Mutations at the interface between an antibody Fv and human CEACAM21

The antibody Fv covers several strands and the adjoining loops of the Ig-like C2-type domain of the human cell adhesion molecule CEACAM21. This surface includes a loop with adjacent tryptophan and phenylalanine residues, a basic patch, and a stretch of mostly small side chains. All structures and changes in binding described here come from computation, not experiment.

Target sequence: PSIQASSTTVTEKGSVVLTCHTNNTGTSFQWIFNNQRLQVTKRMKLSWFNHVLTIDPIRQEDAGEYQCEVSNPVSSNRSDPLKLT

Starting Fv: VH: QVHLQQSGAELMKPGASVKISCKATGYTDTNPYMEWVKQRPGHGLEWLGEIDLLFGDDHYNEKFKGKATFTTDTSSNTAYMQLSSLTSEDSAVYYCSRPYSNQLKAYWGQGTSVTVSS VL: DIVMTQATPSIPVTPGESVSISCRSNKSVTLFGGIIFLYWFLQRPGQSPRLLIFRGSDRASGVPDRFSGSGSGTAFTLRISRVEAADVGIYFCLQHLELPATFGAGTKLELK

The prefixes H: and L: mark the heavy and light chains, each numbered sequentially, and target residues have no prefix. Initially, both chains surround W48 and F49. The heavy chain also reaches K42 and K45, while CDR-L1 lies across V17, T19 and V52. Each step mutates the parent sequence, the best design up to that point.

Step 1 makes L:F54H at a framework residue that rests against F49. The calculation has no real preference, so the parent sequence stays. Histidine also meets F49, suggesting that either ring can supply this contact.

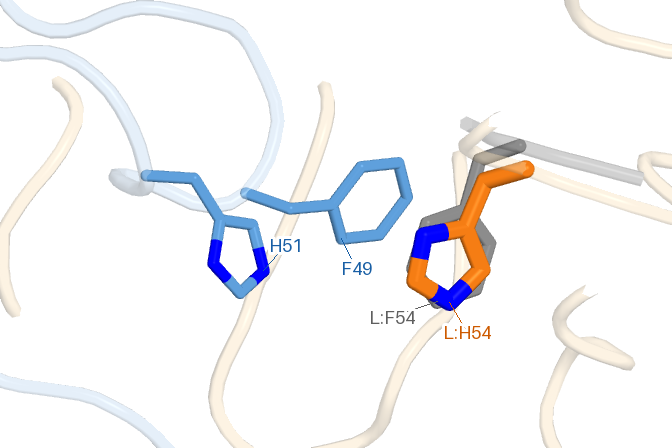
L:F54H beside F49 and H51, with the old side chain in gray, the new one in orange and target residues in blue. Here and below, any dashes link polar atoms that lie close in one sampled model; the discussion ignores those that don't recur across predictions.

In step 2, H:L104P replaces a CDR-H3 leucine that contacts G26, T27 and S28. The mutation is favored by the calculation and enters the parent sequence. Proline lies against G26 and F49, while H:D29 and H:N31 gain hydrogen bonds to N50. Its ring restricts the backbone and may hold CDR-H3 in a shape that suits F49.

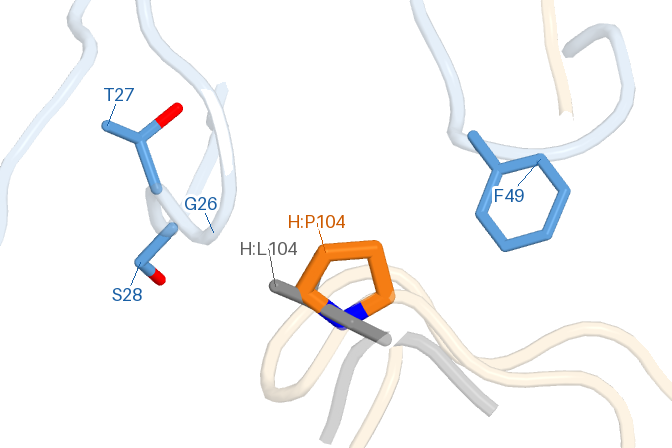
H:L104P with G26, T27, S28 and F49.

Step 3, H:F55Y, adds a hydroxyl to the CDR-H2 ring covering V40, T41 and K42. The result is essentially neutral, and phenylalanine is retained. Tyrosine still covers T41 and K42 but exchanges packing on V40 for a hydrogen bond to its backbone, apparently an even trade.

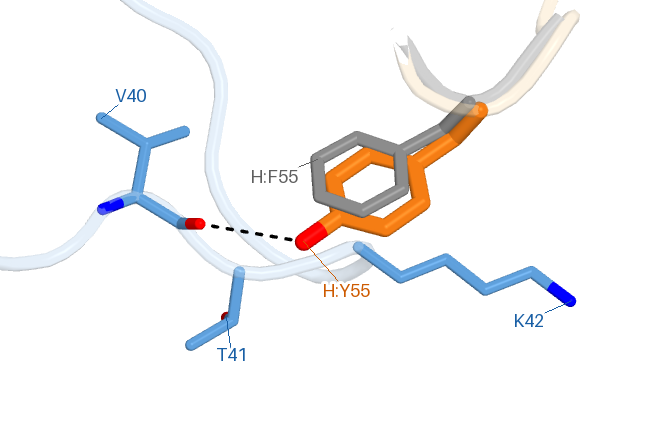
H:F55Y with V40, T41 and K42.

Step 4 introduces L:F32T/F37K in CDR-L1, where L:F32 spreads over Q4, A5, S6, V17 and T19, and L:F37 meets S47 and V52. The pair is strongly disfavored by the calculation, and the Fv cannot be placed reliably. Loss of aromatic packing is a plausible cause, though the two effects are not separated.

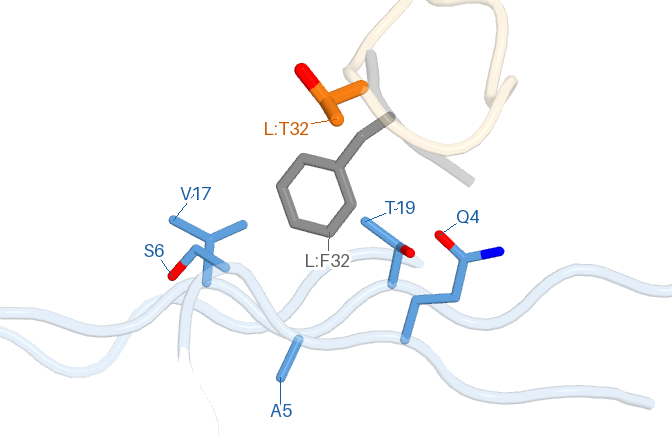
L:F32T overlaid on the parent pose, near Q4, A5, S6, V17 and T19.

Step 5 tests H:K105Y at a CDR-H3 lysine that only grazes F49. This mutation is heavily disfavored and leaves the binding mode uncertain. The lysine's marginal contact does not explain so large an effect.

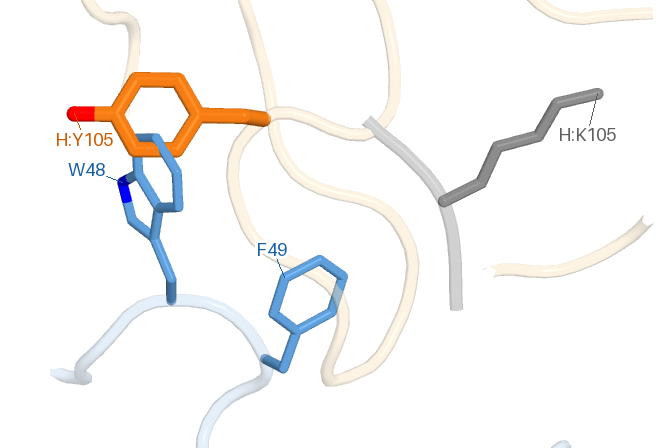
H:K105Y overlaid on the parent pose, beside W48 and F49.

In step 6, H:T30S/P99L alters a threonine at the fringe of R37, V40, L46 and N50, and a proline seated against W48 and F49. The calculation strongly disfavors the variant and yields no dependable complex. Leucine may fit poorly against the aromatic pair, but the serine could also contribute.

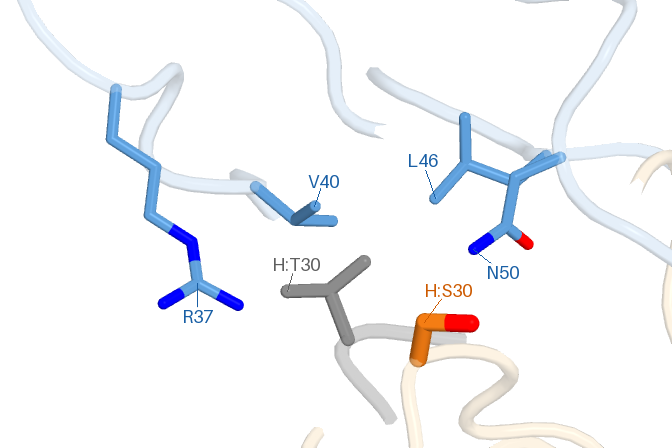
H:T30S overlaid on the parent pose, with R37, V40, L46 and N50.

Step 7 combines H:T28L/T30N/Y33V with L:Y39F. H:T28 has no stable contact and H:T30 is peripheral, whereas H:Y33 lies against K45 and L:Y39 against W48 and F49. The set is disfavored by a wide margin. L:F39 keeps the aromatic contacts, but H:V33 and H:H59 lose K45, and the CDR-H1 hydrogen bonds to N50 disappear. These losses probably outweigh a new salt bridge from H:D57 to K42.

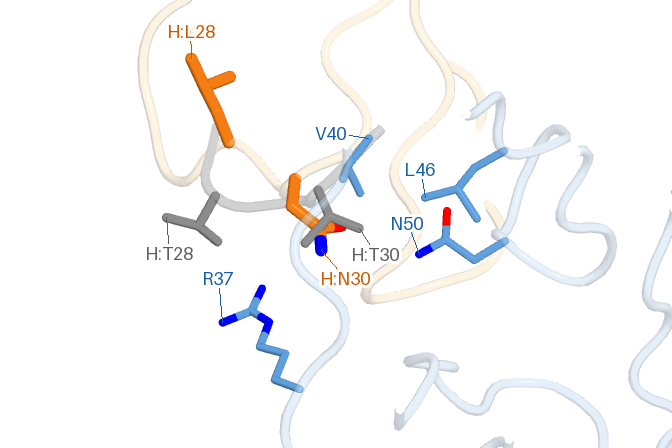
H:T28L/T30N with R37, V40, L46 and N50.

Step 8 pairs H:Y33D with L:F32A, replacing the rings on K45 and on the patch around V17. This is strongly disfavored by the calculation. The aspartate forms a salt bridge with K45, but alanine has no steady contact and CDR-H1 again loses its bonds to N50. The added charge pair appears insufficient to replace what is lost.

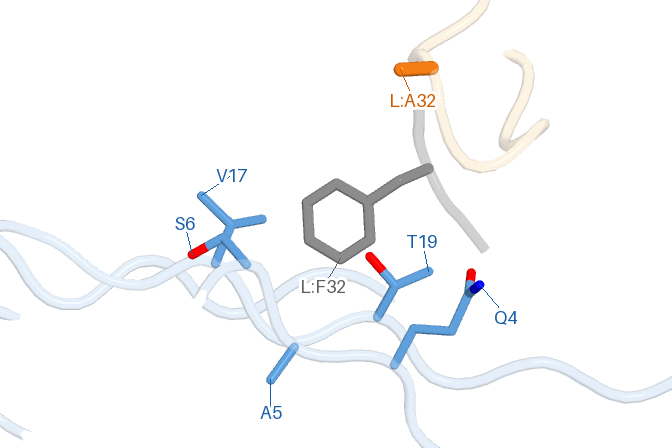
L:F32A with Q4, A5, S6, V17 and T19.

Step 9 makes H:T30D and L:F32P/G33A/F54M. In the parent sequence, H:T30 skirts R37, L:F32 covers the V17 patch, L:G33 brushes Q4, T19 and H21, and L:F54 meets F49. The calculation disfavors the combination. H:D30 forms a salt bridge with R37, L:A33 engages T19 and H21, and methionine maintains contact with F49. Proline, however, leaves the V17 patch, which may be the main cost.

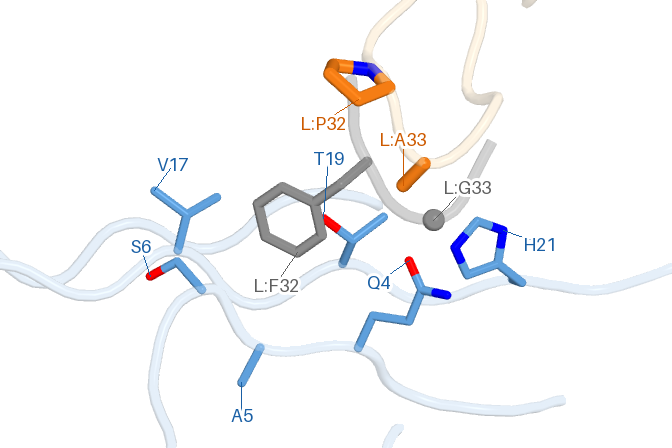
L:F32P/G33A with Q4, A5, S6, V17, T19 and H21.

Step 10 joins H:F55Y/S101G/P104S to L:G56A. H:F55 covers V40 through K42, H:S101 touches F49 and hydrogen bonds to N50, H:P104 meets G26 and F49, and L:G56 has no lasting contact. The variant is heavily disfavored, with no reliable placement. Because H:F55Y alone is neutral, a loosened CDR-H3 is a reasonable, unproven explanation.

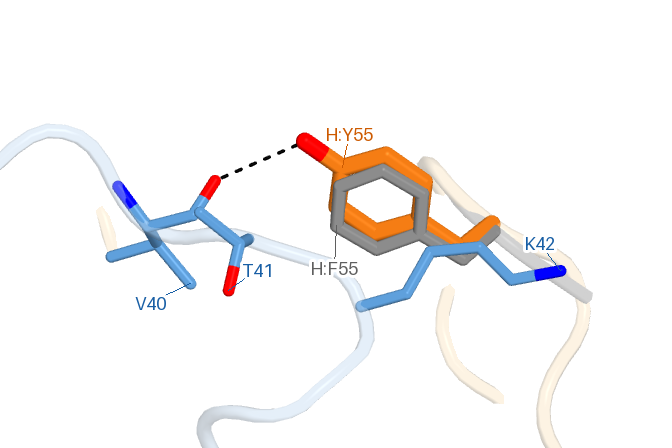
H:F55Y beside V40, T41 and K42.

In step 11, H:T30D/A106V changes the threonine near R37 and a CDR-H3 alanine without a steady target contact. The pair is favored by the calculation and is carried forward. Aspartate again pairs with R37, and valine reaches W48, although the CDR-H1 bonds to N50 and the contact of L:Y39 with F49 are lost. Charge complementarity and added nonpolar packing may both help, but neither is tested alone.

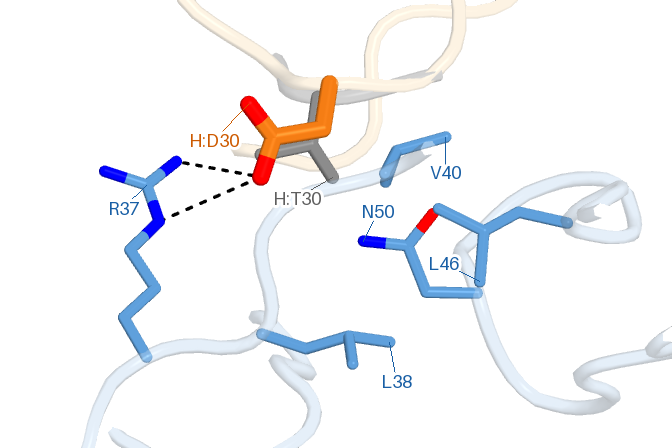
H:T30D with R37, L38, V40, L46 and N50.

Step 12 applies H:P99D and L:G33F/G34Q/F37W. H:P99 abuts W48 and F49, the L:G33 backbone bonds to Q4, L:G34 grazes H21, and L:F37 covers S47 and V52. The calculation strongly disfavors this set and settles on no clear pose. A charge beside the aromatic pair and extra bulk in CDR-L1 are both possible causes.

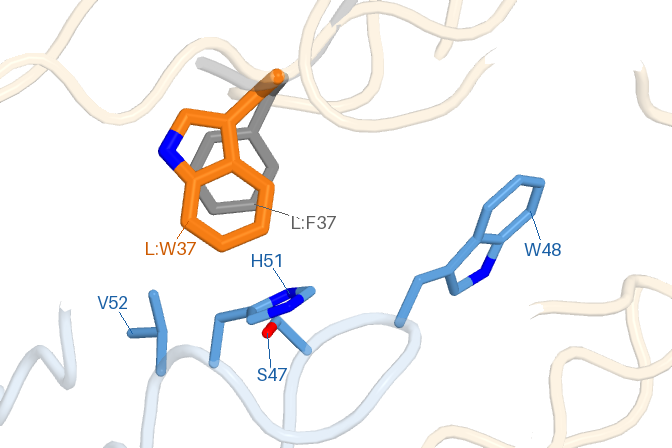
L:F37W overlaid on the parent pose, near S47, W48, H51 and V52.

Step 13 makes H:P32N/L54R/D57T/K105R. The first two positions have no stable contact, while H:D57 lightly touches K42 and H:K105 lightly touches F49. Favored by the calculation, this variant becomes the parent sequence. The new side chains make marginal contacts at most, but H:D30 now meets V40, H:V106 reaches F49, and L:H96 hydrogen bonds to W48. The benefit may therefore be indirect, and it cannot be assigned to one mutation.

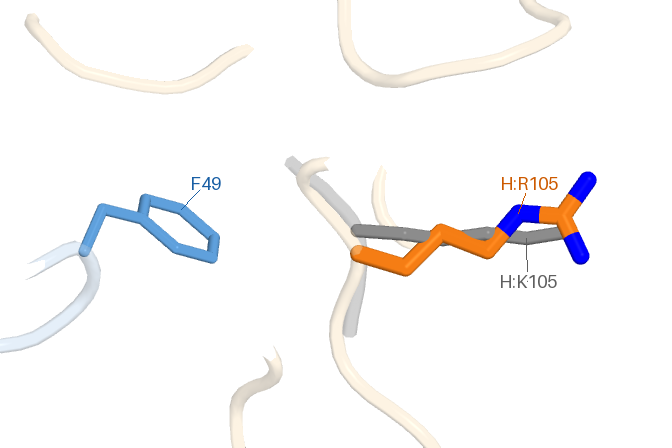
H:K105R beside F49.

Step 14 combines H:R54Y, at the edge of V40, with L:F37Y/Y39E/L94Y. L:F37 contacts S47 and V52, and both L:Y39 and L:L94 border W48. The combination is disfavored by a large margin and gives no trustworthy pose. An acid and a bulkier ring could disrupt the pocket around W48.

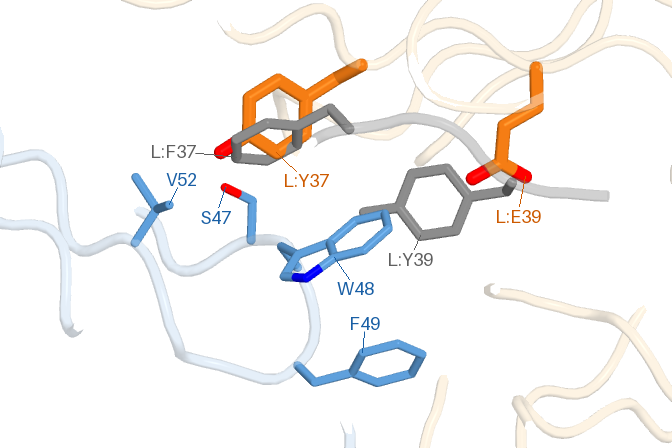
L:F37Y/Y39E with S47, W48, F49 and V52.

In step 15, H:R105Y replaces an arginine in slight contact with F49. It is strongly disfavored by the calculation, and the complex is poorly defined. Together with step 5, this suggests that the position needs a flexible or positive side chain, perhaps to support the shape of CDR-H3.

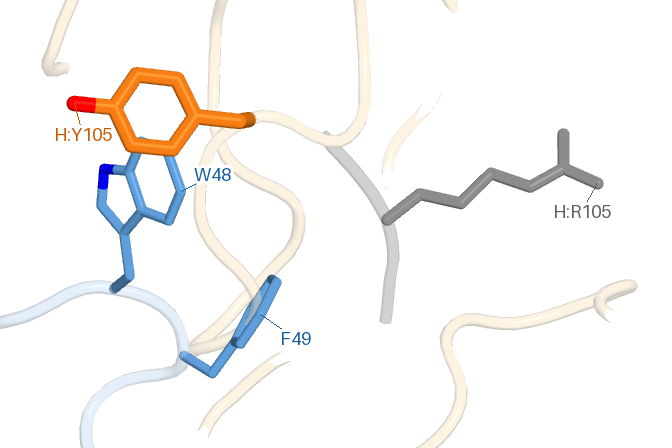
H:R105Y overlaid on the parent pose, beside W48 and F49.

Step 16 introduces H:N31V/F55S and L:F32Y/G34Y. H:N31 hydrogen bonds to the backbone of L46 and S47, the phenylalanines cover the V40 and V17 patches, and L:G34 brushes H21. The calculation heavily disfavors the variant. The pose shifts: valine meets F49 and N50, serine only grazes V40, L:Y32 packs against just S6 and V17, and L:Y34 bonds to Q4. Loss of the asparagine's hydrogen bonds and of the H:E50 salt bridge to K45 probably contributes.

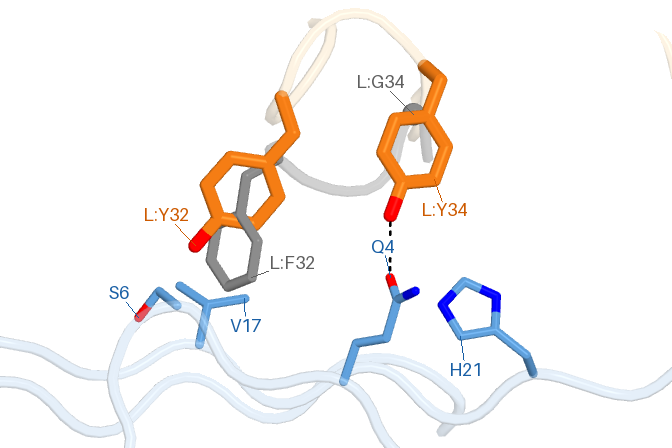
L:F32Y/G34Y near Q4, S6, V17 and H21, with the parent Fv overlaid on the new pose.

Step 17, H:D29I/S101N, changes an aspartate that now lacks a steady contact and the serine that engages F49 and N50. The pair is disfavored by the calculation. Asparagine hydrogen bonds to N50 and the F49 backbone, but H:D30 loses R37 and V40, and H:N31 loses its bond to S47. Either mutation may displace CDR-H1 enough to outweigh the local gain.

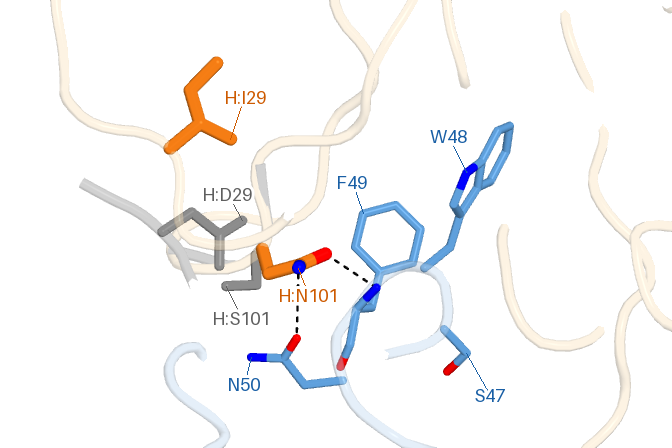
H:D29I/S101N with S47, W48, F49 and N50.

The best design is that of step 13, carrying H:T30D/P32N/L54R/D57T/L104P/K105R/A106V and an unchanged light chain. It is strongly favored over the start by the calculation, and its interface is predicted with moderate confidence.

Final Fv: VH: QVHLQQSGAELMKPGASVKISCKATGYTDDNNYMEWVKQRPGHGLEWLGEIDLRFGTDHYNEKFKGKATFTTDTSSNTAYMQLSSLTSEDSAVYYCSRPYSNQPRVYWGQGTSVTVSS VL: DIVMTQATPSIPVTPGESVSISCRSNKSVTLFGGIIFLYWFLQRPGQSPRLLIFRGSDRASGVPDRFSGSGSGTAFTLRISRVEAADVGIYFCLQHLELPATFGAGTKLELK

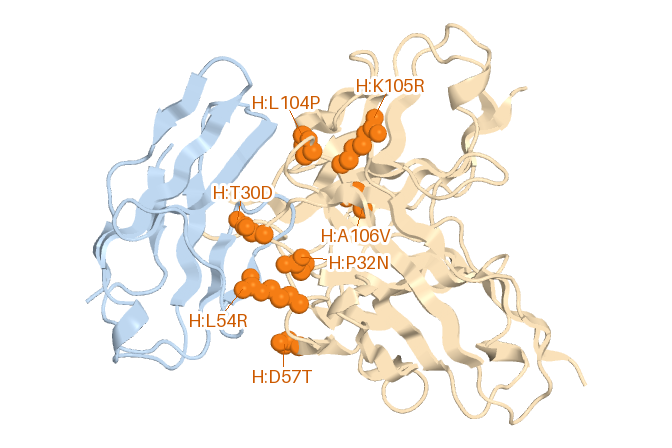
The final complex, with the target in pale blue, the Fv in pale orange and side chains that differ from the start as orange spheres.

The predictions favor a binder that encloses W48 and F49 in largely nonpolar side chains: compact H:P99, H:P104 and H:V106, together with L:Y39, L:F41, L:L51, L:F54 and L:L94. Hydrogen bonds complete this center, from H:E35 and L:H96 to W48, H:N31 to the L46 and S47 backbone, and H:S101 to N50. On the basic patch, the favored design sets acidic H:D30 against R37 and H:E50 against K45, while keeping rings at H:Y33 and H:F55. L:F32 and L:F37 supply aromatic cover around V17 and V52.

Ring exchanges such as L:F54H and H:F55Y are tolerated without predicted gain. The clearest substitution to avoid is tyrosine at H:105, where lysine and arginine are both accepted. On the less direct evidence of combined mutations, the predictions also argue against shrinking L:F32 or H:Y33, replacing H:P99, or adding new charges to the pocket around W48.